Client: The target is protein-L-isoaspartate O-methyltransferase from an unclassified Frankia.

Target sequence: MPASTQASIALLHTAMVDLVLAKEPVSAPVVAALRAVPRDLFLPDAGTEEAYKDDAVVTKWDVYGAPLSAVSRPSTVAATLEQLRVEPGQRILEIGSGGYTAALLAELTGPTGHVTTIDIDQSVVHRTHACLDKAGYTDVTALINDGYFGFPLRAPYDRLRR

Starting minibinder: MKMILTKKELEEFLKLYGVKFVTPEEDPEYEFDVEIIPLPDGDSFVIKIEDEDGVVIIIHGKFSN

Co-folded model of the target and the binder:
Amino acid sequence: MPASTQASIALLHTAMVDLVLAKEPVSAPVVAALRAVPRDLFLPDAGTEEAYKDDAVVTKWDVYGAPLSAVSRPSTVAATLEQLRVEPGQRILEIGSGGYTAALLAELTGPTGHVTTIDIDQSVVHRTHACLDKAGYTDVTALINDGYFGFPLRAPYDRLRR
Amino acid sequence: MKMILTKKELEEFLKLYGVKFVTPEEDPEYEFDVEIIPLPDGDSFVIKIEDEDGVVIIIHGKFSN
């Protein structure tokens, strides 16, 4: 891989964050999360320029070419994180994410928090798990679930009920 | 939009989005804070659910219209 390609990824990442800041009122913790998480690693089948545009990126299609799964546009993700008012130490169960938002939530909740992300689609979960591992978010739990959340993961519920 | 839903009400509400809610909480009157957050793209939203112990559940959705 050429050195200019790696330098280009860093420039694209910075430009994405600058663009989000121009579009959305974004707090310092959310800015820090956006700068920390390498969005391109969650979009391995996209070009790096496509990964860092302020557009949704489709990651799975049905047999007719209609989208089945996508990673939301960066500005939408940033607005979501702001309105969620995530706090350090929170335990979060997220449904319907492609892993990118889960990694951002992990940055916001910090080392005392925990993020579990679930999807009913096995291929989405496997892809999410691989992306999280590659990006270094091994403390995020990715699970297949048929729409159950709060399904008996004993440890989380025991801690919540006490 | 913010609301407080009992466990039973929350289970019924989430069925509308195809999500089955399961918790070891046995009290059907146990309450959850629920906030529906429409997103700037105009066709998606997030449902934020918080219990009394501070656990946050986030559901990503799209408006069907």

Consultant: Nothing here comes from an assay; the structures and all effects on binding are a model's predictions.

Client: Is the binder variant V22F+E25L+V46I+I57F worth pursuing?

Consultant: No, it is predicted to bind far worse. In the starting binder, V22, V46 and I57 rest against target Y148, T80 and L93 respectively, while binder E25 has no steady partner. Larger side chains may crowd those contacts, but the variant cannot be placed reliably, so no single swap takes the blame. The start remains the incumbent.

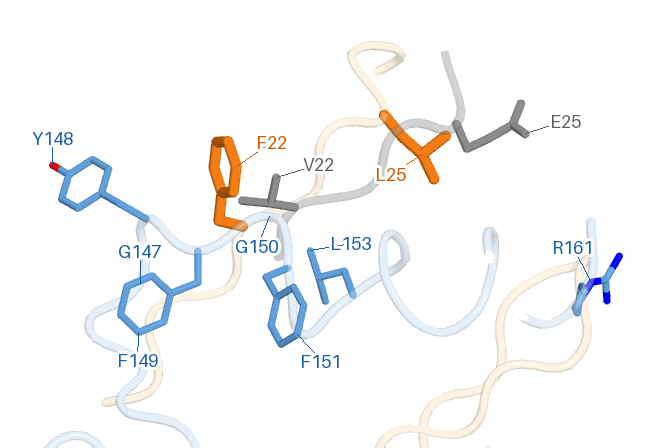
V22F+E25L near target Y148, F149 and F151, with old side chains gray, new ones orange and target residues blue. Throughout, dashed lines are the polar contacts of just the one model drawn; some don't hold up in repeat predictions, and the text doesn't count them.

Client: Does binding survive V19F+P40N+G54K+V55N intact?

Consultant: Yes, and it is predicted to improve. Binder F19 keeps valine's contact with target F149 and also reaches I95. Where proline only grazed the target, N40 hydrogen-bonds to its E24 and T76. Binder K54 turns a glancing loop contact into bonds with the backbone of target P88 and R91. Binder N55 trades packing against target L160 for F151 and a hydrogen bond to R91. Any of these may help, and all four carry forward.

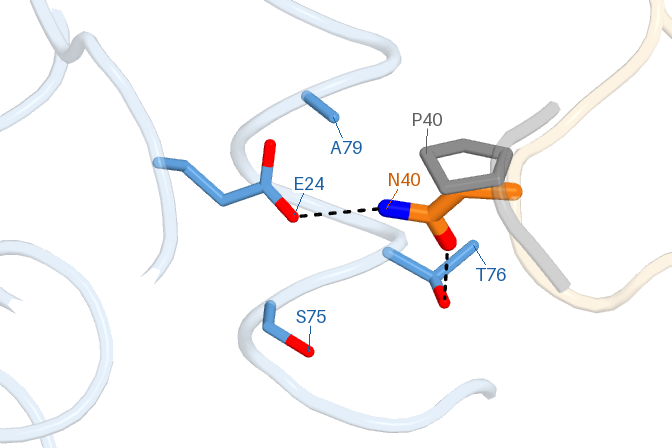
P40N beside target E24, T76 and A79.

Client: Is complex formation favoured or disfavoured by K20R+L39R+I58V+H60Y?

Consultant: Favoured, by prediction, making this the incumbent. In the binder's loops, R20 adds a hydrogen bond to target Y148, and R39 bonds to target S72 and T80, where leucine simply leaned on T80. Arginine's reach and donor groups plausibly suit these hydroxyls. On the binder's fourth strand, V58 loses target I92 and L105 but keeps its backbone pairing, while Y60 preserves histidine's bond to target E94.

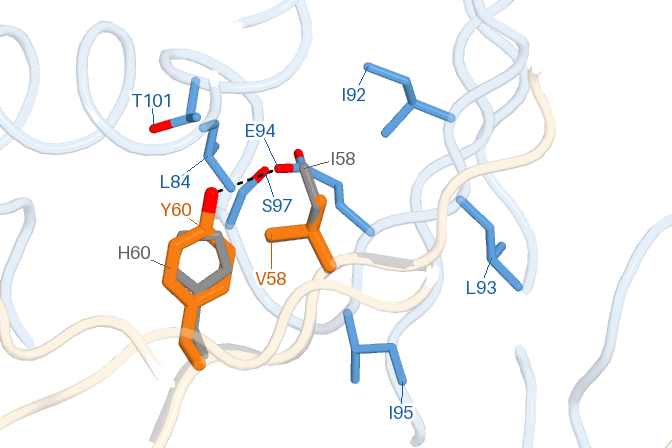
I58V+H60Y with target L84, I92, E94 and S97.

Client: Is F19A+E35A+K48L+D51E worth pursuing for binding?

Consultant: No, predicted binding is far weaker, with no dependable pose. Alanine removes the binder ring lying against target I95 and F149. Binder E35 and K48 give up the groups that form a salt bridge to target R85 and a hydrogen bond to the backbone of target L84. Those losses probably matter more than changing binder D51, which has no regular contact.

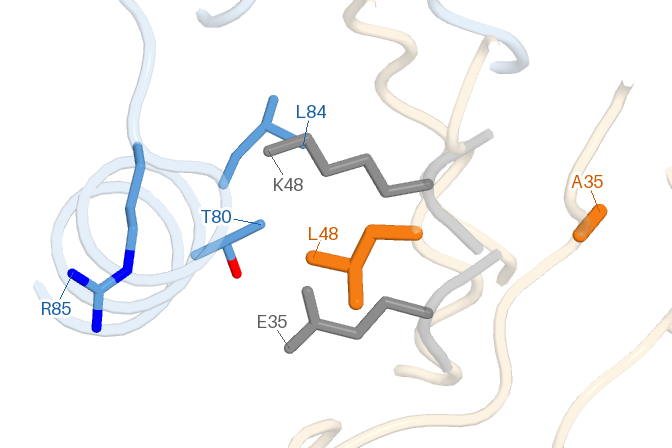
K48L+E35A near target L84 and R85.

Client: Does binding hold up under I37Y+E52Q+V56A?

Consultant: No, it weakens in the model. Binder Y37 adds a backbone-directed hydrogen bond to target Q83, but Q52 loses glutamate's contact with target R162. Binder A56 still pairs with the target strand, yet no longer reaches its Q90 and I92. That suggests side-chain packing matters on top of backbone pairing, though the swap isn't isolated.

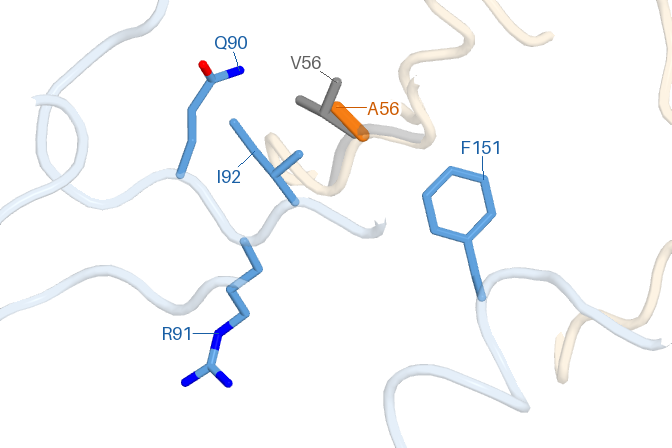
V56A beside target Q90, R91 and I92.

Client: Does R20K+E35V+E52W+N55D favour or disfavour the complex?

Consultant: It strongly disfavours it in the prediction, and no trustworthy arrangement emerges. In the incumbent, these positions engage target Y148, R85, R162 and R91 respectively. Valine cannot keep the salt bridge to target R85, and tryptophan may be hard to accommodate, but the cause stays unresolved.

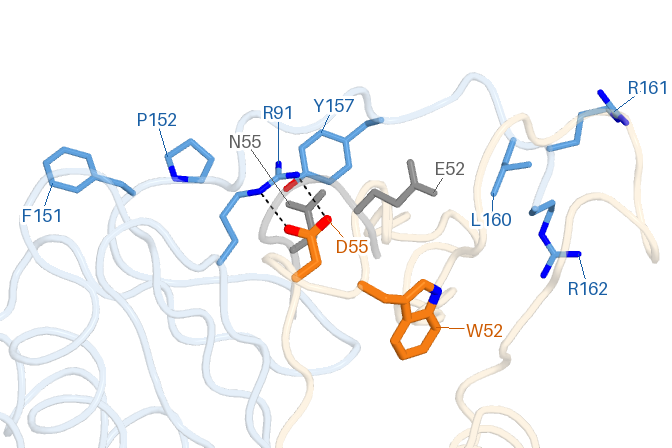
N55D+E52W near target R91, F151 and R162.

Client: Is the E25K+E29I+V46E+N55F variant worth taking further?

Consultant: No, it is expected to bind much worse, and its placement is uncertain. V46E puts a charge where the binder's third strand meets target T80, and N55F removes the group that hydrogen-bonds to target R91. Either could be costly. Binder E25 and E29 have little or no contact to lose.

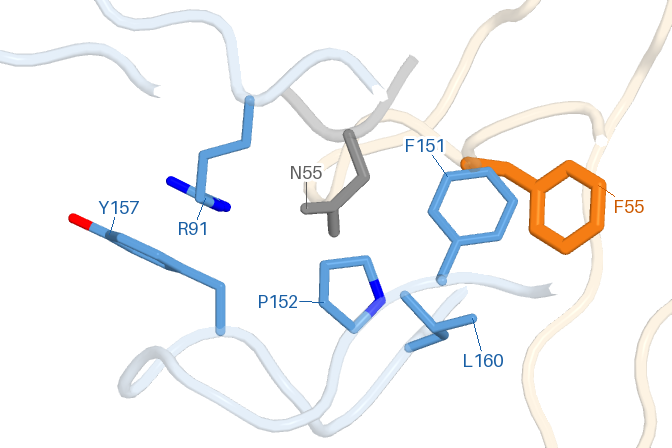
N55F, overlaid on the earlier design's pose, near target R91 and F151.

Client: Does binding come through E25V+Y30Q+E31Y+N40Y intact?

Consultant: No, computed binding falls sharply. Binder Y40 lies against target A79 and Q83, abandoning asparagine's hydrogen bonds to target E24 and T76. The other swapped positions hardly meet the target, so the likeliest explanation is that a large ring cannot replace a compact amide here.

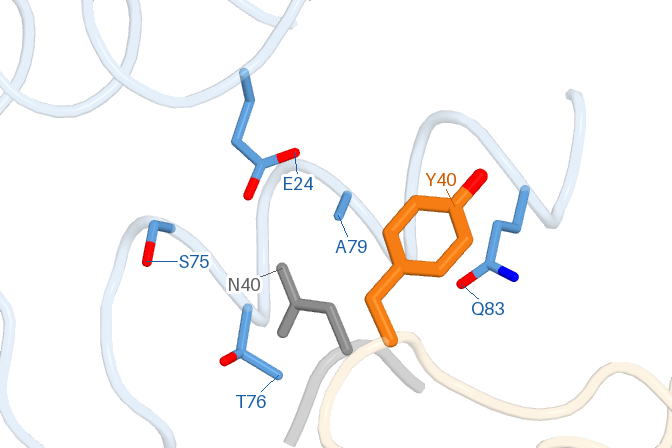
N40Y with target E24, T76, A79 and Q83.

Client: Is complex formation favoured or disfavoured by E25G+I37L+K48R?

Consultant: Neither; it is predicted to be about the same, so the incumbent stays. Binder L37 covers target Q83 as isoleucine does. Binder R48 retains lysine's bond to the backbone of target L84, along with a positive charge close to target R85. Both conservative swaps appear tolerated, and E25G sacrifices only fleeting contacts.

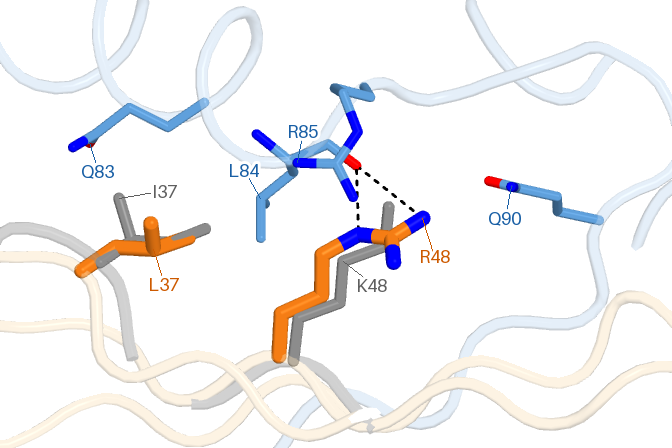
K48R+I37L beside target Q83, L84 and R85.

Client: Is E29P+E31K+F32L+N40Y worth pursuing?

Consultant: No, modelled binding is worse. Binder Y40 again forfeits the bonds to target E24 and T76, L32 loses phenylalanine's contact with target F151, and the binder shifts position. Its residues 29 and 31 stay off the interface. A second setback in different company strengthens the case for asparagine at 40.

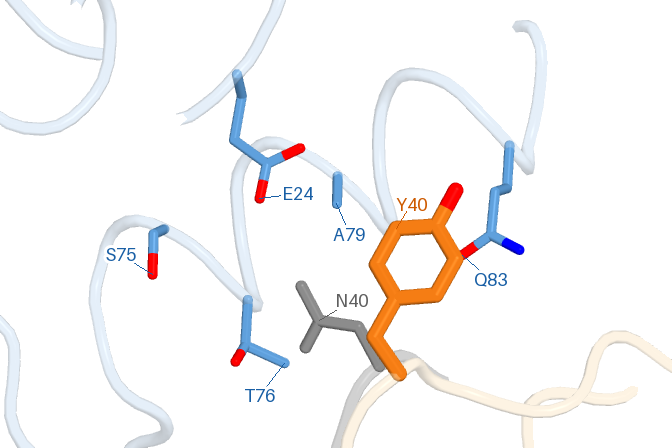
N40Y near target E24, T76 and A79.

Client: Does binding survive F19M+E31D+E35Y+R39F?

Consultant: No, it is predicted to weaken greatly, leaving no credible pose. Phenylalanine cannot supply binder R39's hydrogen bonds to target S72 and T80. E35Y removes the charge paired with target R85, and F19M replaces the ring against target I95 and F149. With three contact sites altered together, their shares are unclear; binder 31 has no steady partner.

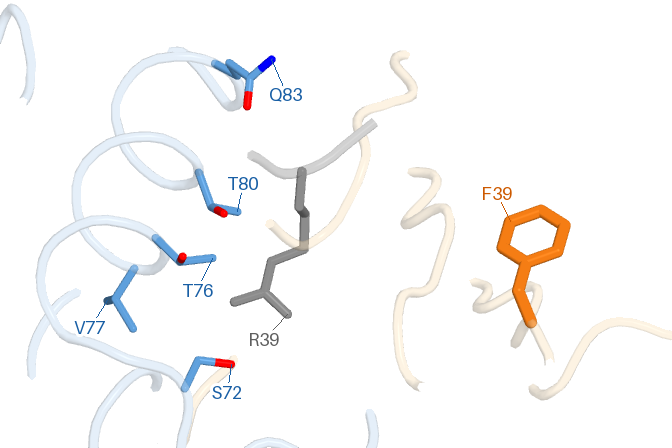
R39F, overlaid on the earlier design's pose, near target S72, T76 and T80.

Client: Is the complex favoured or disfavoured by F21I+E31F+F32Y+E50D?

Consultant: Disfavoured, the model says. Binder positions 21 and 32 both leave target F151, as do the unchanged binder V22 and I57. Binder Y32 gains a hydrogen bond to target Y157, apparently too little compensation for loosening this aromatic patch. Neither F31 nor D50 of the binder holds a contact.

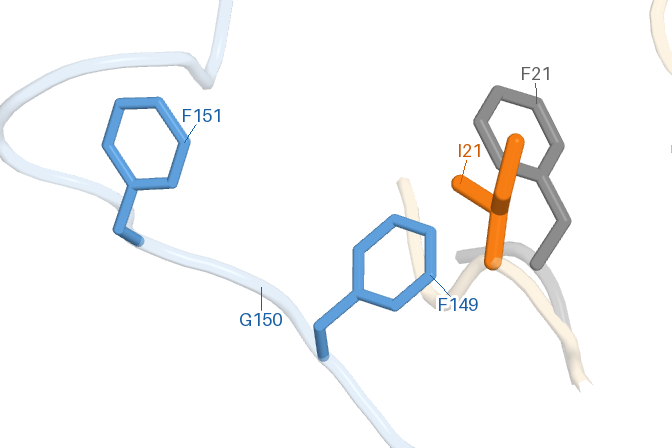
F21I beside target F149, G150 and F151.

Client: Is the R20K+P24G+R39L+D53E variant worth following up?

Consultant: No, its predicted binding is weaker. Binder K20 loses hydrogen bonds to target G147 and Y148, and L39 loses those to target S72 and T80. Binder E53 keeps the backbone bond to target R91, while P24G removes only a faint contact. This points to one or both arginines being useful, although glycine's flexibility could also hurt.

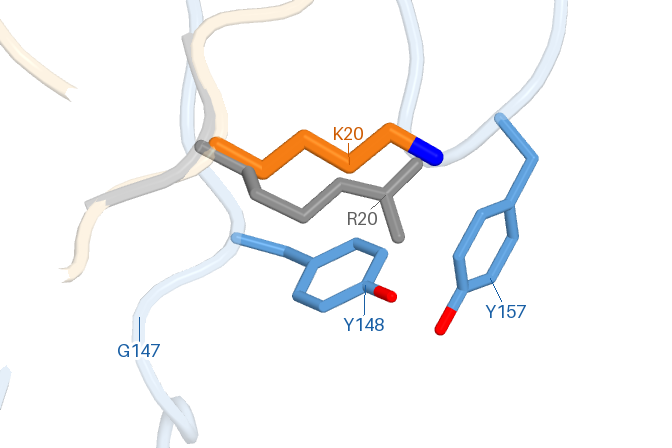
R20K near target G147, Y148 and Y157.

Client: Does binding survive T6N+F32Y+V56M intact?

Consultant: Yes, and the prediction improves, so this becomes the incumbent. Binder M56 keeps valine's strand pairing and its contact with target I92, while exchanging target Q90 for L84. A longer, flexible hydrophobic chain plausibly fits well between those nonpolar residues. Binder N6 and Y32 make no steady contact, but binder E50 gains a hydrogen bond to target Q90, so methionine cannot take sole credit.

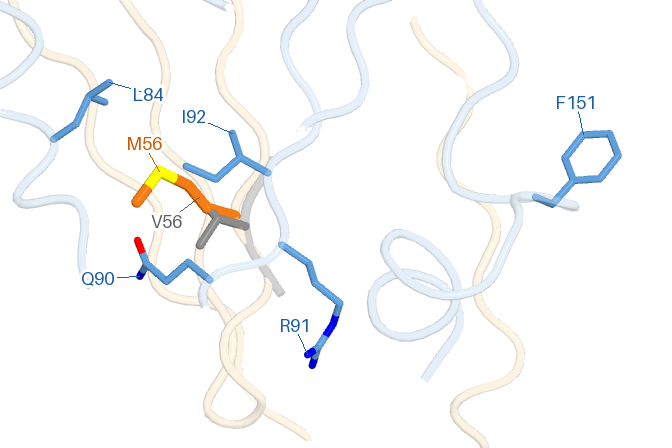
V56M with target L84, Q90 and I92.

Client: Does V46I+E50T+N55D+M56F favour or disfavour complex formation?

Consultant: Neither; computed binding is roughly unchanged, and the incumbent stands. Binder I46 sits more fully against target T80 and L84, and F56 retains target L84 and I92. Binder D55 still engages target R91, but T50 loses the hydrogen bond to target Q90. Gains and losses may cancel. V46I and N55D, both part of earlier setbacks, are evidently tolerable in this setting.

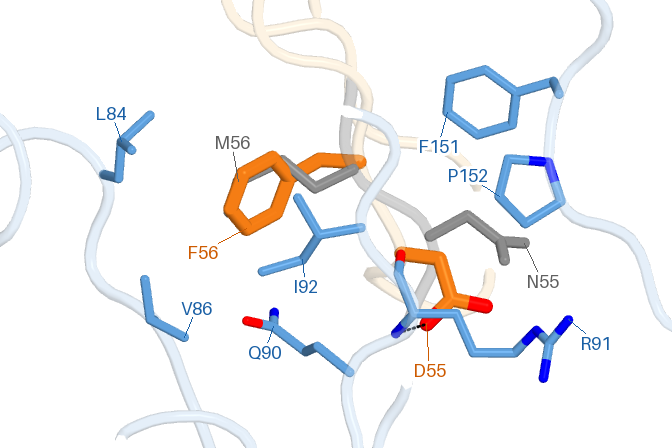
M56F+N55D beside target L84, Q90, R91 and I92.

Client: Is Y32M+R39N+M56Y worth pursuing for binding?

Consultant: No, it is predicted to bind far worse, without a reliable pose. Asparagine is probably too short to reproduce binder R39's bonds to target S72 and T80. Since phenylalanine is tolerated at binder 56, any trouble from tyrosine may come from its hydroxyl near target L84 and I92. Binder Y32 has no steady contact to lose.

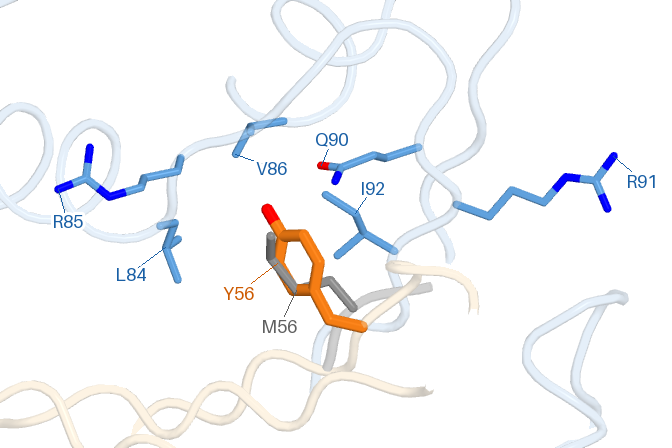
M56Y near target L84, Q90 and I92.

Client: Which design comes out best overall?

Consultant: The incumbent, carrying T6N+V19F+K20R+F32Y+L39R+P40N+G54K+V55N+V56M+I58V+H60Y. Its predicted binding is far better than the start's, and its interface is modelled with confidence.

Final sequence: MKMILNKKELEEFLKLYGFRFVTPEEDPEYEYDVEIIPRNDGDSFVIKIEDEDKNMIVIYGKFSN

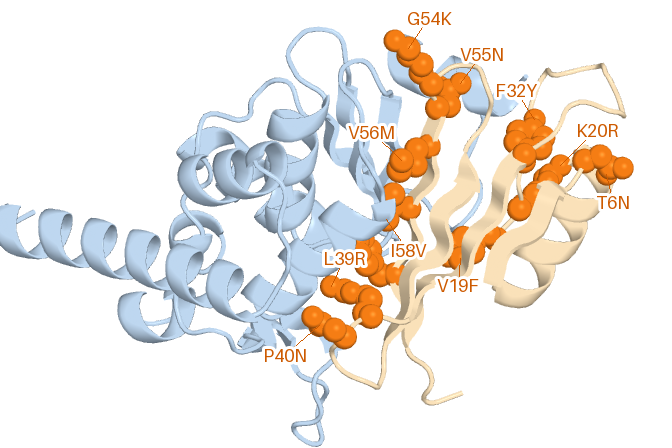
The whole final complex, with the target pale blue, the binder pale orange and side chains that differ from the start as orange spheres.

Client: What does this target want from a binder?

Consultant: The predictions favour backbone pairing of binder residues 54 to 60 with target R91, L93 and I95. Hydrophobic side chains at binder 56 to 59 support it, including one at 56 long enough to reach target L84 and I92. Polar groups at binder 55 and 60 bond to target R91 and E94.

On one flank, they favour aromatic rings at binder 19 and 21, with arginine between them, against the target loop around Y148 and F149. On the other, they favour binder R39 and N40 for hydrogen bonds to target S72, T80, E24 and T76, plus lysine or arginine at binder 48 for the backbone of target L84.

In the binder, they argue against tyrosine at 40, alanine or tyrosine at 56, a charge at 46, and replacing F19, F21, E35 or R39. Because the swaps always come in groups, each of these preferences remains an inference.